Designing a minibinder against a Xanthomonadales globin domain

The site on this globin domain-containing protein from a Xanthomonadales bacterium posed a mixed chemical problem. Its helices exposed leucines beside charged side chains, many of them arginines, so a binder had to cover oily surface without stranding charges away from water. All structures and binding changes described here were computed, and none was observed in an experiment.

Target sequence: MQIIQREIVRSSFAEMTPSTSALAQAFYQELFALDPGVHRLFVTDPHLQREKLLQMIGTAVDLLEDPERLKSLLQQLGRRHVGYGVRQSHYLLVGLALARSLERVLGDRCTAEVKQAWMRFCRLITRNMIAGAADLTAAA

Starting binder, 66 residues: MSDYEAAILDREGDEVKVVVLGDNFWAAVKFNIKTGEYKEAKISEVDIPKEEILEVVLEAALKKLQ

A model of the two together, with the target as the first chain:
């Protein structure tokens, strides 16, 4: 991601901080709308799940200036979720749900430039989580 | 190295549900892979004709299957 796109993601996430609960809620609504069957993977504690999601997104945004640490974090997350029965298609679903939820929360503030920066961020997350999951299977 | 990421979410016979995430568009579409007809389509609002996005999604689905 280019420097300007990293700053767009960082600043737009900071603007959402008073509404980050709304982002988490929209994310799970979009996720379950895309694939209702995924509900089985996320049912245990909705409040805790929302807090963990927001912390993970915030950490990933903070690490945009440290690409190697961000890559390592995302690959570790991908590896961890394999044990829960999460398939690689689910990582793409997560990326798509995040992109759709951001459009909803930002509303008119989600200009074409903001949307592209966030979509590249969502793709970065997806690619690295998939790579982490694939690394586990390649270790055989 | 792809301009987009694609995955098959679900398959019921010849009907497949496909998601695509690119740099400036996303799509979630249900296709019949034998006829190429789509039943449902959720597509990002972008300055790209819907028909072009649907062709990309169908092509991606067929590539993932074989």
């Amino acid at each position: 991601m280019q420097i300007i796109q990293r700053e767009i993601v960082r600043s737009s996430f900071a603007e959402m901080t008073p509404s980050t609960s709304a982002l988490a809620q929209a994310f799970y609504q979009e996720l379950f709308a895309l694939d209702p069957g995924v509900h089985r993977l996320f049912v245990t504690d909705p409040h805790l799940q929302r807090e963990k999601l927001l912390q993970m997104i915030g950490t990933a945004v903070d690490l945009l200036e440290d690409p190697e640490r961000l890559k390592s974090l995302l690959q570790q997350l991908g590896r961890r979720h394999v044990g829960y029965g999460v398939r690689q298609s689910h990582y793409l679903l997560v990326g798509l749900a995040l992109a759709r939820s951001l459009e909803r929360v930002l509303g008119d503030r989600c200009t074409a430039e903001v949307k592209q920066a966030w979509m590249r961020f969502c793709r970065l997350i997806t690619r690295n989580m998939i790579a982490g999951a694939a690394d586990l299977t390649a270790a055989a | 190295m792809s301009d987009y990421e694609a995955a098959i979410l679900d398959r019921e016979g010849d009907e497949v549900k496909v998601v695509v995430l690119g740099d400036n568009f996303w799509a979630a579409v249900k296709f019949n892979i034998k006829t190429g007809e789509y039943k449902e389509a959720k597509i990002s609002e972008v300055d790209i004709p819907k028909e072009e996005i649907l062709e990309v999604v169908l092509e991606a689905a067929l590539k993932k299957l074989q």

The binder met the target with a sheet of strands. Its L9, V19, L21 and W26 lay over the target's leucine-rich surface, while its E5 and D23 formed salt bridges with target arginines. Each round made swaps in the best binder so far, called the working design.

Round 1 combined A7D and A28F, and predicted affinity was higher. A7 had rested against target S89 and L92, whereas D7 stayed on S89 and hydrogen-bonded to its backbone. A28 had only grazed the target, but the larger F28 packed against target L34. Either could have supplied the gain, and both entered the working design.

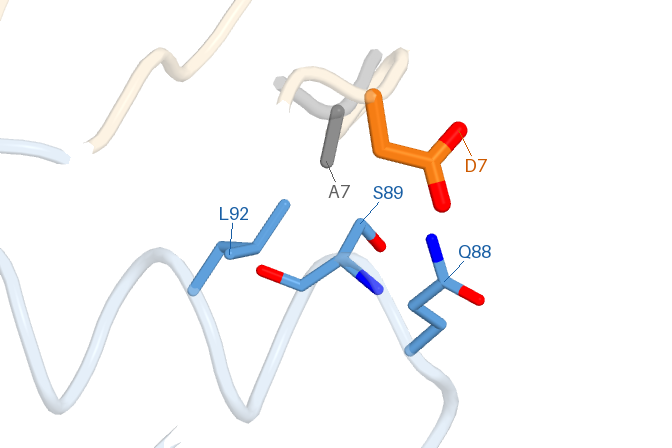
A7D near target Q88, S89 and L92, with the old side chain gray, the new one orange and target residues blue. These views use one predicted model apiece and draw its polar contacts as dashes; the text goes by what most predictions agree on, which may be fewer bonds.

Round 2 tried Y4F, L21K and D23L, which the calculation strongly disfavored. No reliable binding pose emerged, so the explanation is tentative. Y4 had been peripheral, but L21 had sat against target G95 and T126, and D23 had paired with target R123. The swaps may have buried a charge while removing a salt bridge.

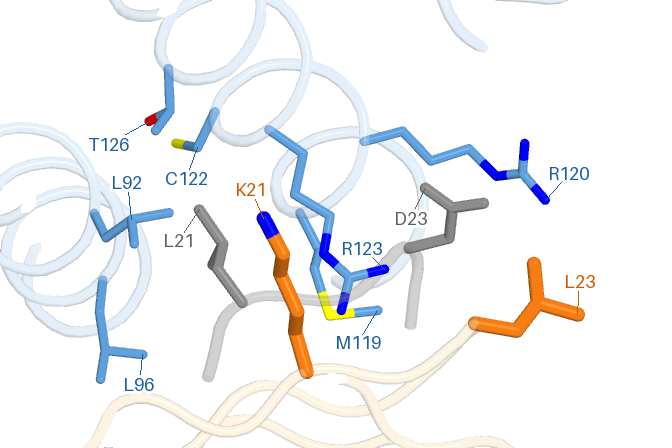
L21K and D23L among target L92, L96, R120, R123 and T126.

In round 3, L9S and V20Q brought a large predicted loss, again without a trustworthy pose. L9 had packed on target D35, S89 and L93, a surface that serine is probably too small to cover. V20 had hardly reached target L96, though its replacement could also have mattered.

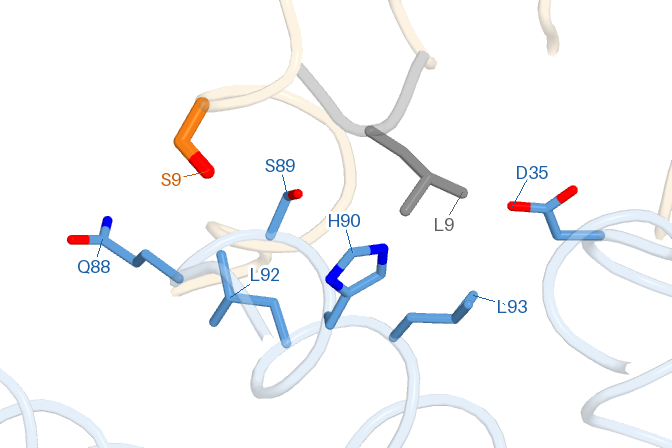
L9S, laid onto the earlier design's pose, beside target D35, S89 and L93.

Round 4 tested D3E alone, and predicted affinity was essentially unchanged. D3 had made a backbone hydrogen bond with target R123, while E3 only skimmed R123 and R127. That bond appeared dispensable, and the swap was not kept.

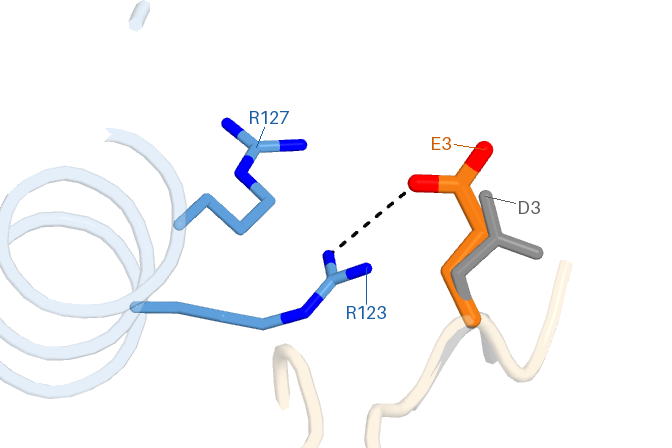
D3E beside target R123 and R127.

D3V and L9F, in round 5, were predicted to destabilize the complex. V3 lost the bond to target R123. F9 retained the leucine's contacts with target D35, R87 and L93, but not S89. Since losing the position 3 bond had just proved harmless, a poorer fit of the rigid ring seemed the likelier cause.

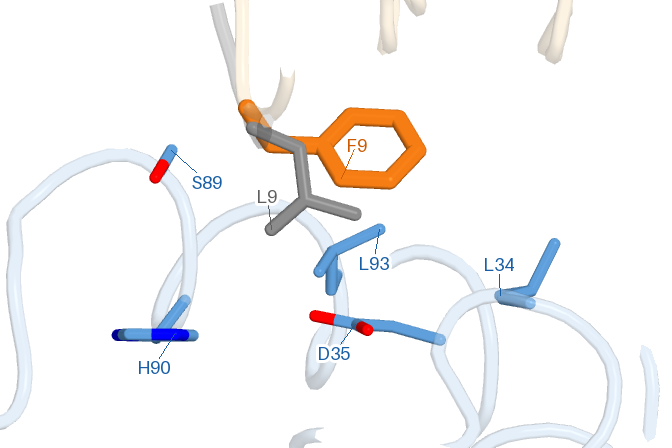
L9F near target L34, D35, S89 and L93.

Round 6, E45D, made no appreciable difference to predicted affinity and was set aside. Both residues hydrogen-bonded to target K115 through the backbone, a contact that need not depend on side-chain length.

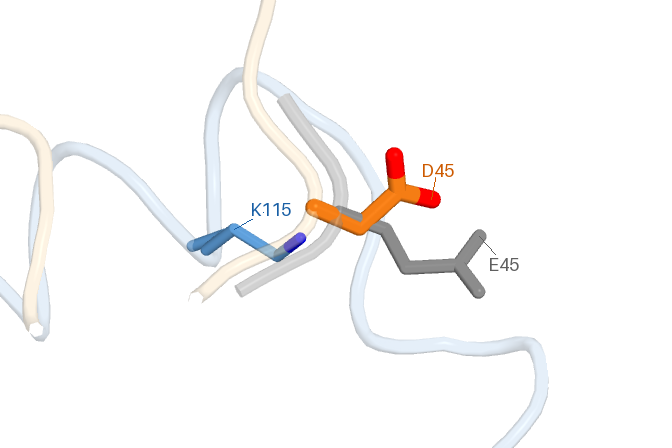
E45D next to target K115.

Round 7 paired E5F with F28Y and was heavily disfavored by the calculation, which found no dependable pose. E5 had lain against target L92 and R127, and F28 against target L34. Removing an acid near arginine could have hurt, as could adding a hydroxyl beside leucine.

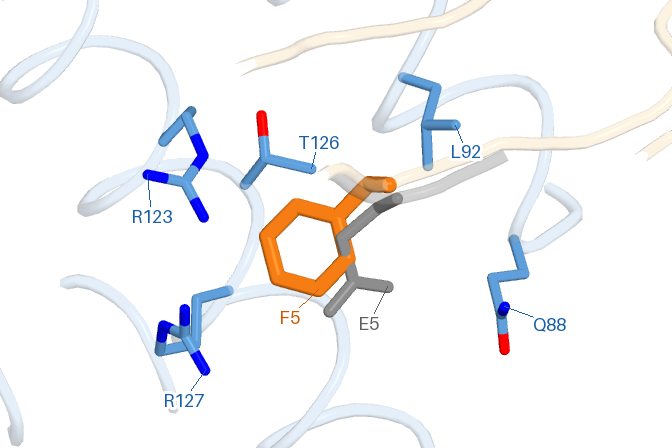
E5F near target L92, R123 and R127.

Round 8 brought together D3E, E5D and E45S for a predicted gain. E3 now formed a salt bridge with target R123, and the shorter D5 bridged both R123 and R127 while still touching L92. S45 gave up the backbone bond to target K115, but neighboring S44 gained a hydrogen bond to target E103. Better charge pairing plausibly helped, although D3E alone had done little. All three swaps were carried forward.

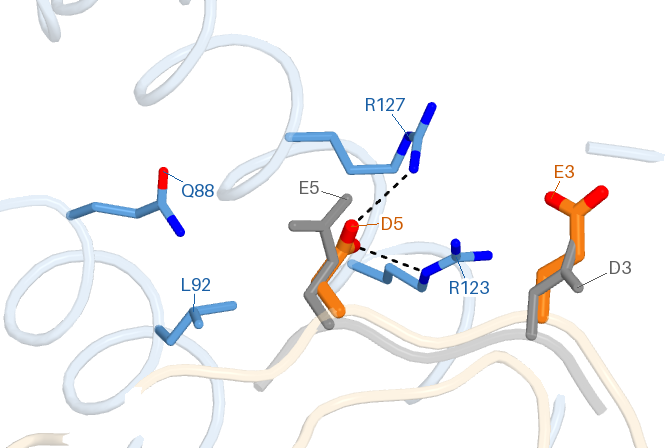
E5D and D3E with target Q88, L92, R123 and R127.

With D7A, F28A and L54I in round 9, predicted affinity was lower. A7 could not make the aspartate's hydrogen bonds to target Q88 and S89, and A28 fell short of target L34 and L93, which F28 had covered. Position 54 stayed away from the target. Undoing round 1 probably accounted for the loss.

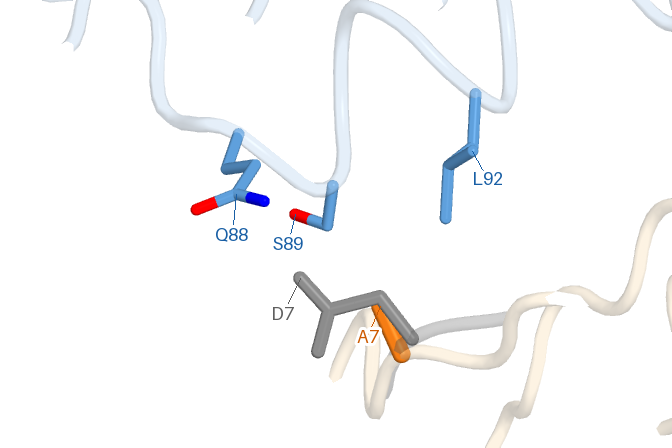
D7A beside target Q88, S89 and L92.

Round 10 introduced L21I and F25W, and the calculation disfavored them. The branched I21 picked up target L92 and L96 but left C122 and T126, while position 25 remained marginal. Binder E3 also lost its salt bridge and S44 its bond to target E103, suggesting that the repacking disturbed polar contacts elsewhere.

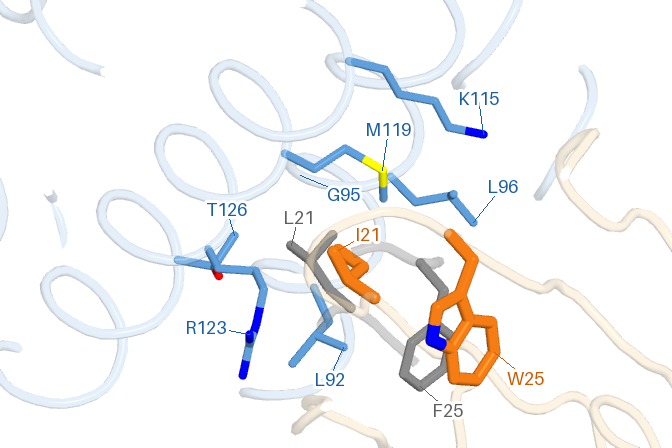
L21I and F25W with target L92, L96, K115, M119 and T126.

A27R, in round 11, was predicted to destabilize the complex severely, and its pose was uncertain. A27 had only brushed target L96. Side chains alternate faces along a strand, so with W26 and F28 facing the target, the arginine may have pointed into the binder and disrupted its fold.

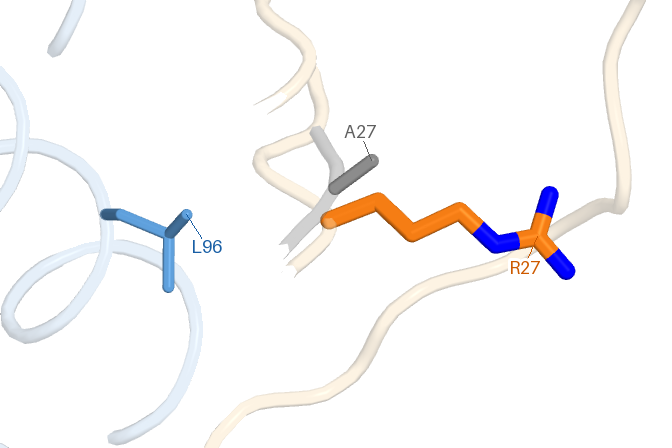
A27R, laid onto the earlier design's pose, near target L96.

Round 12 tried A27F at the same position and gave a predicted loss. Like alanine, the ring scarcely met target L96, so the contacts offered no explanation. Limited room within the binder would fit both results.

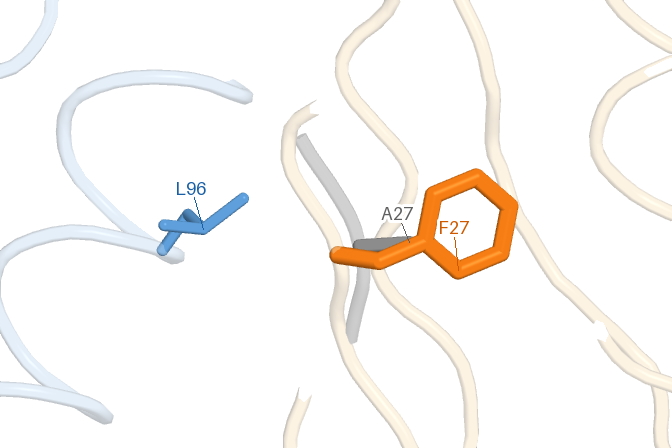
A27F near target L96.

In round 13, F28G alone lowered predicted affinity. Glycine abandoned target L34 and L93, and binder W26 lost its hydrogen bond to target E103. This isolated a contribution from F28, probably through covering the leucines and perhaps through steadying the strand, which glycine makes more flexible.

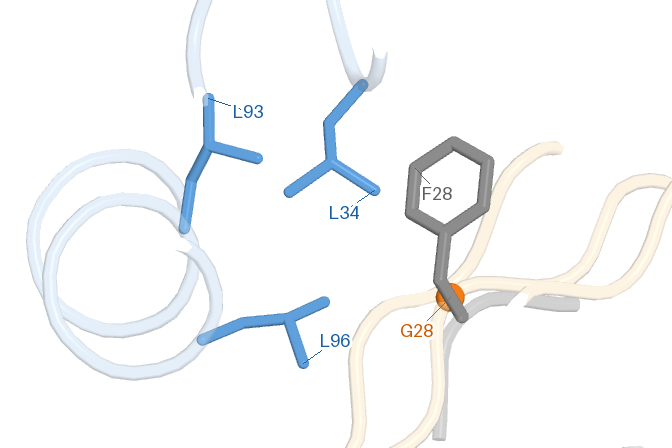
F28G with target L34, L93 and L96.

Round 14 combined D7F and F28M, and predicted affinity fell sharply. F7 spread over target Q88, S89, L92 and I130 but offered none of the aspartate's hydrogen bonds. M28 kept target L34 and lost L93, and binder L9 lost its bond to target R87. The added oily contact apparently did not compensate.

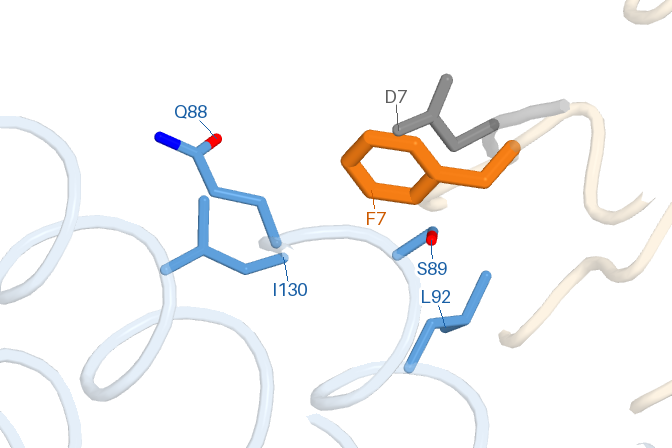
D7F among target Q88, S89, L92 and I130.

The swaps of round 15, D5E, L21Y and S45T, produced a large predicted loss. E5 kept the salt bridges, and T45 regained a backbone bond to target K115. Y21, however, left target G95, C122 and T126, and binder D7 came away from target S89. The bulky tyrosine may have displaced the sheet.

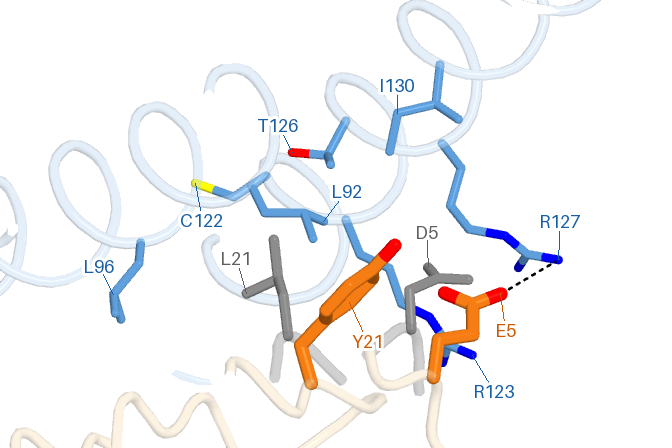
L21Y and D5E near target L92, C122, R123, T126 and R127.

Round 16 made D5E, D7E and V19T, a combination strongly disfavored by the calculation. E5 no longer bridged target R127, and E7 lost the hydrogen bonds to target Q88 and S89. T19 put a hydroxyl against target L92 and L96, where valine had touched L92. The longer acids may have fitted poorly, though burying the hydroxyl could also have been costly.

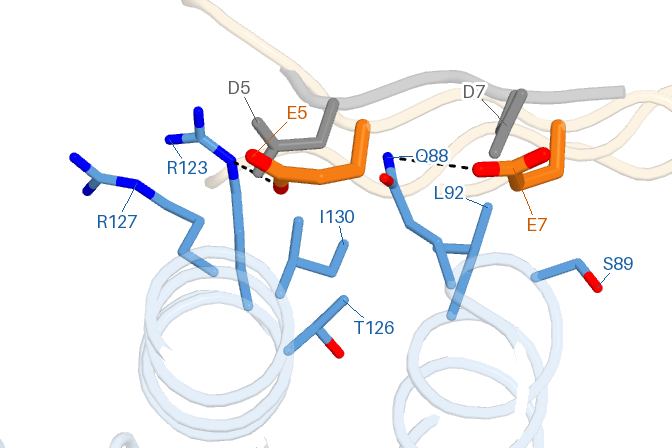
D5E and D7E near target Q88, S89, R123 and R127.

For D7K and L21F in round 17, predicted affinity was lower. F21 packed more widely than leucine, adding target L92, L96, A99 and M119. K7 still touched target S89 but lost the hydrogen bonds and brought positive charge toward an arginine-rich surface. That may have masked any benefit from the ring.

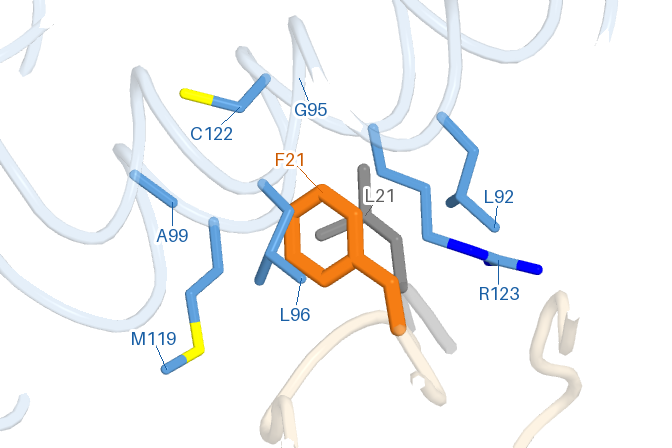
L21F among target L92, G95, L96, A99, M119, C122 and R123.

Round 18 tested V16I, which was predicted to stabilize the complex and joined the working design. Neither residue had a lasting contact with the target, so the interface did not explain the gain. The extra carbon may have improved packing inside the binder.

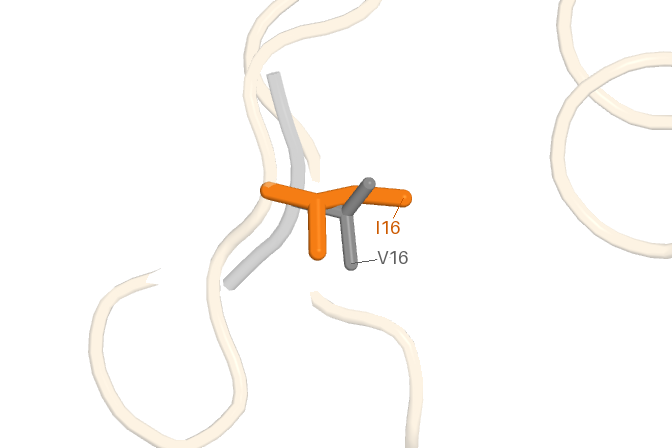
V16I, with no target residue close enough to be drawn.

That design was the best overall. It carried D3E, E5D, A7D, V16I, A28F and E45S, with a confidently modelled interface and much higher predicted affinity than the start.

Final binder: MSEYDADILDREGDEIKVVVLGDNFWAFVKFNIKTGEYKEAKISSVDIPKEEILEVVLEAALKKLQ

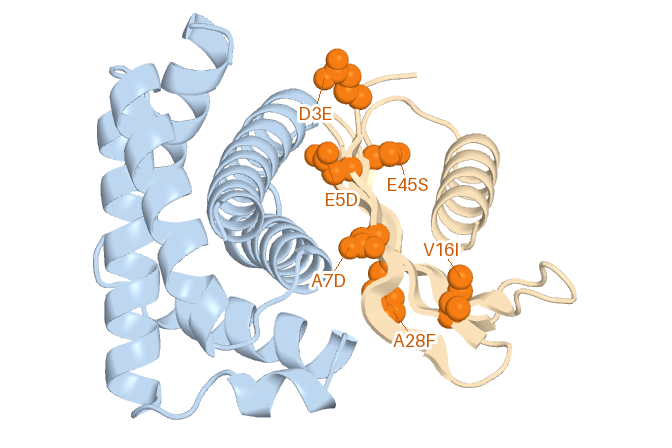
The final complex, with the target pale blue, the binder pale orange and side chains that differ from the start as orange spheres.

The predictions favored a hydrophobic center on the binder: L9 against target L93, V19 against L92, L21 against G95 and T126, W26 across L96 and M119, and F28 against L34. Around it they favored acids, with binder E3, D5 and D23 meeting target R123, D5 also reaching R127, and a short aspartate at position 7 bonding to target Q88 and S89. Binder W26 and S44 supplied hydrogen bonds to target E103, and isoleucine was preferred to valine at binder position 16.

Swaps on their own argued against bulk at binder position 27 and glycine at 28. Less certainly, since they came in combinations, the predictions discouraged polar side chains in the hydrophobic center, replacing L9 or L21, and trading the aspartate at position 7 for broader packing.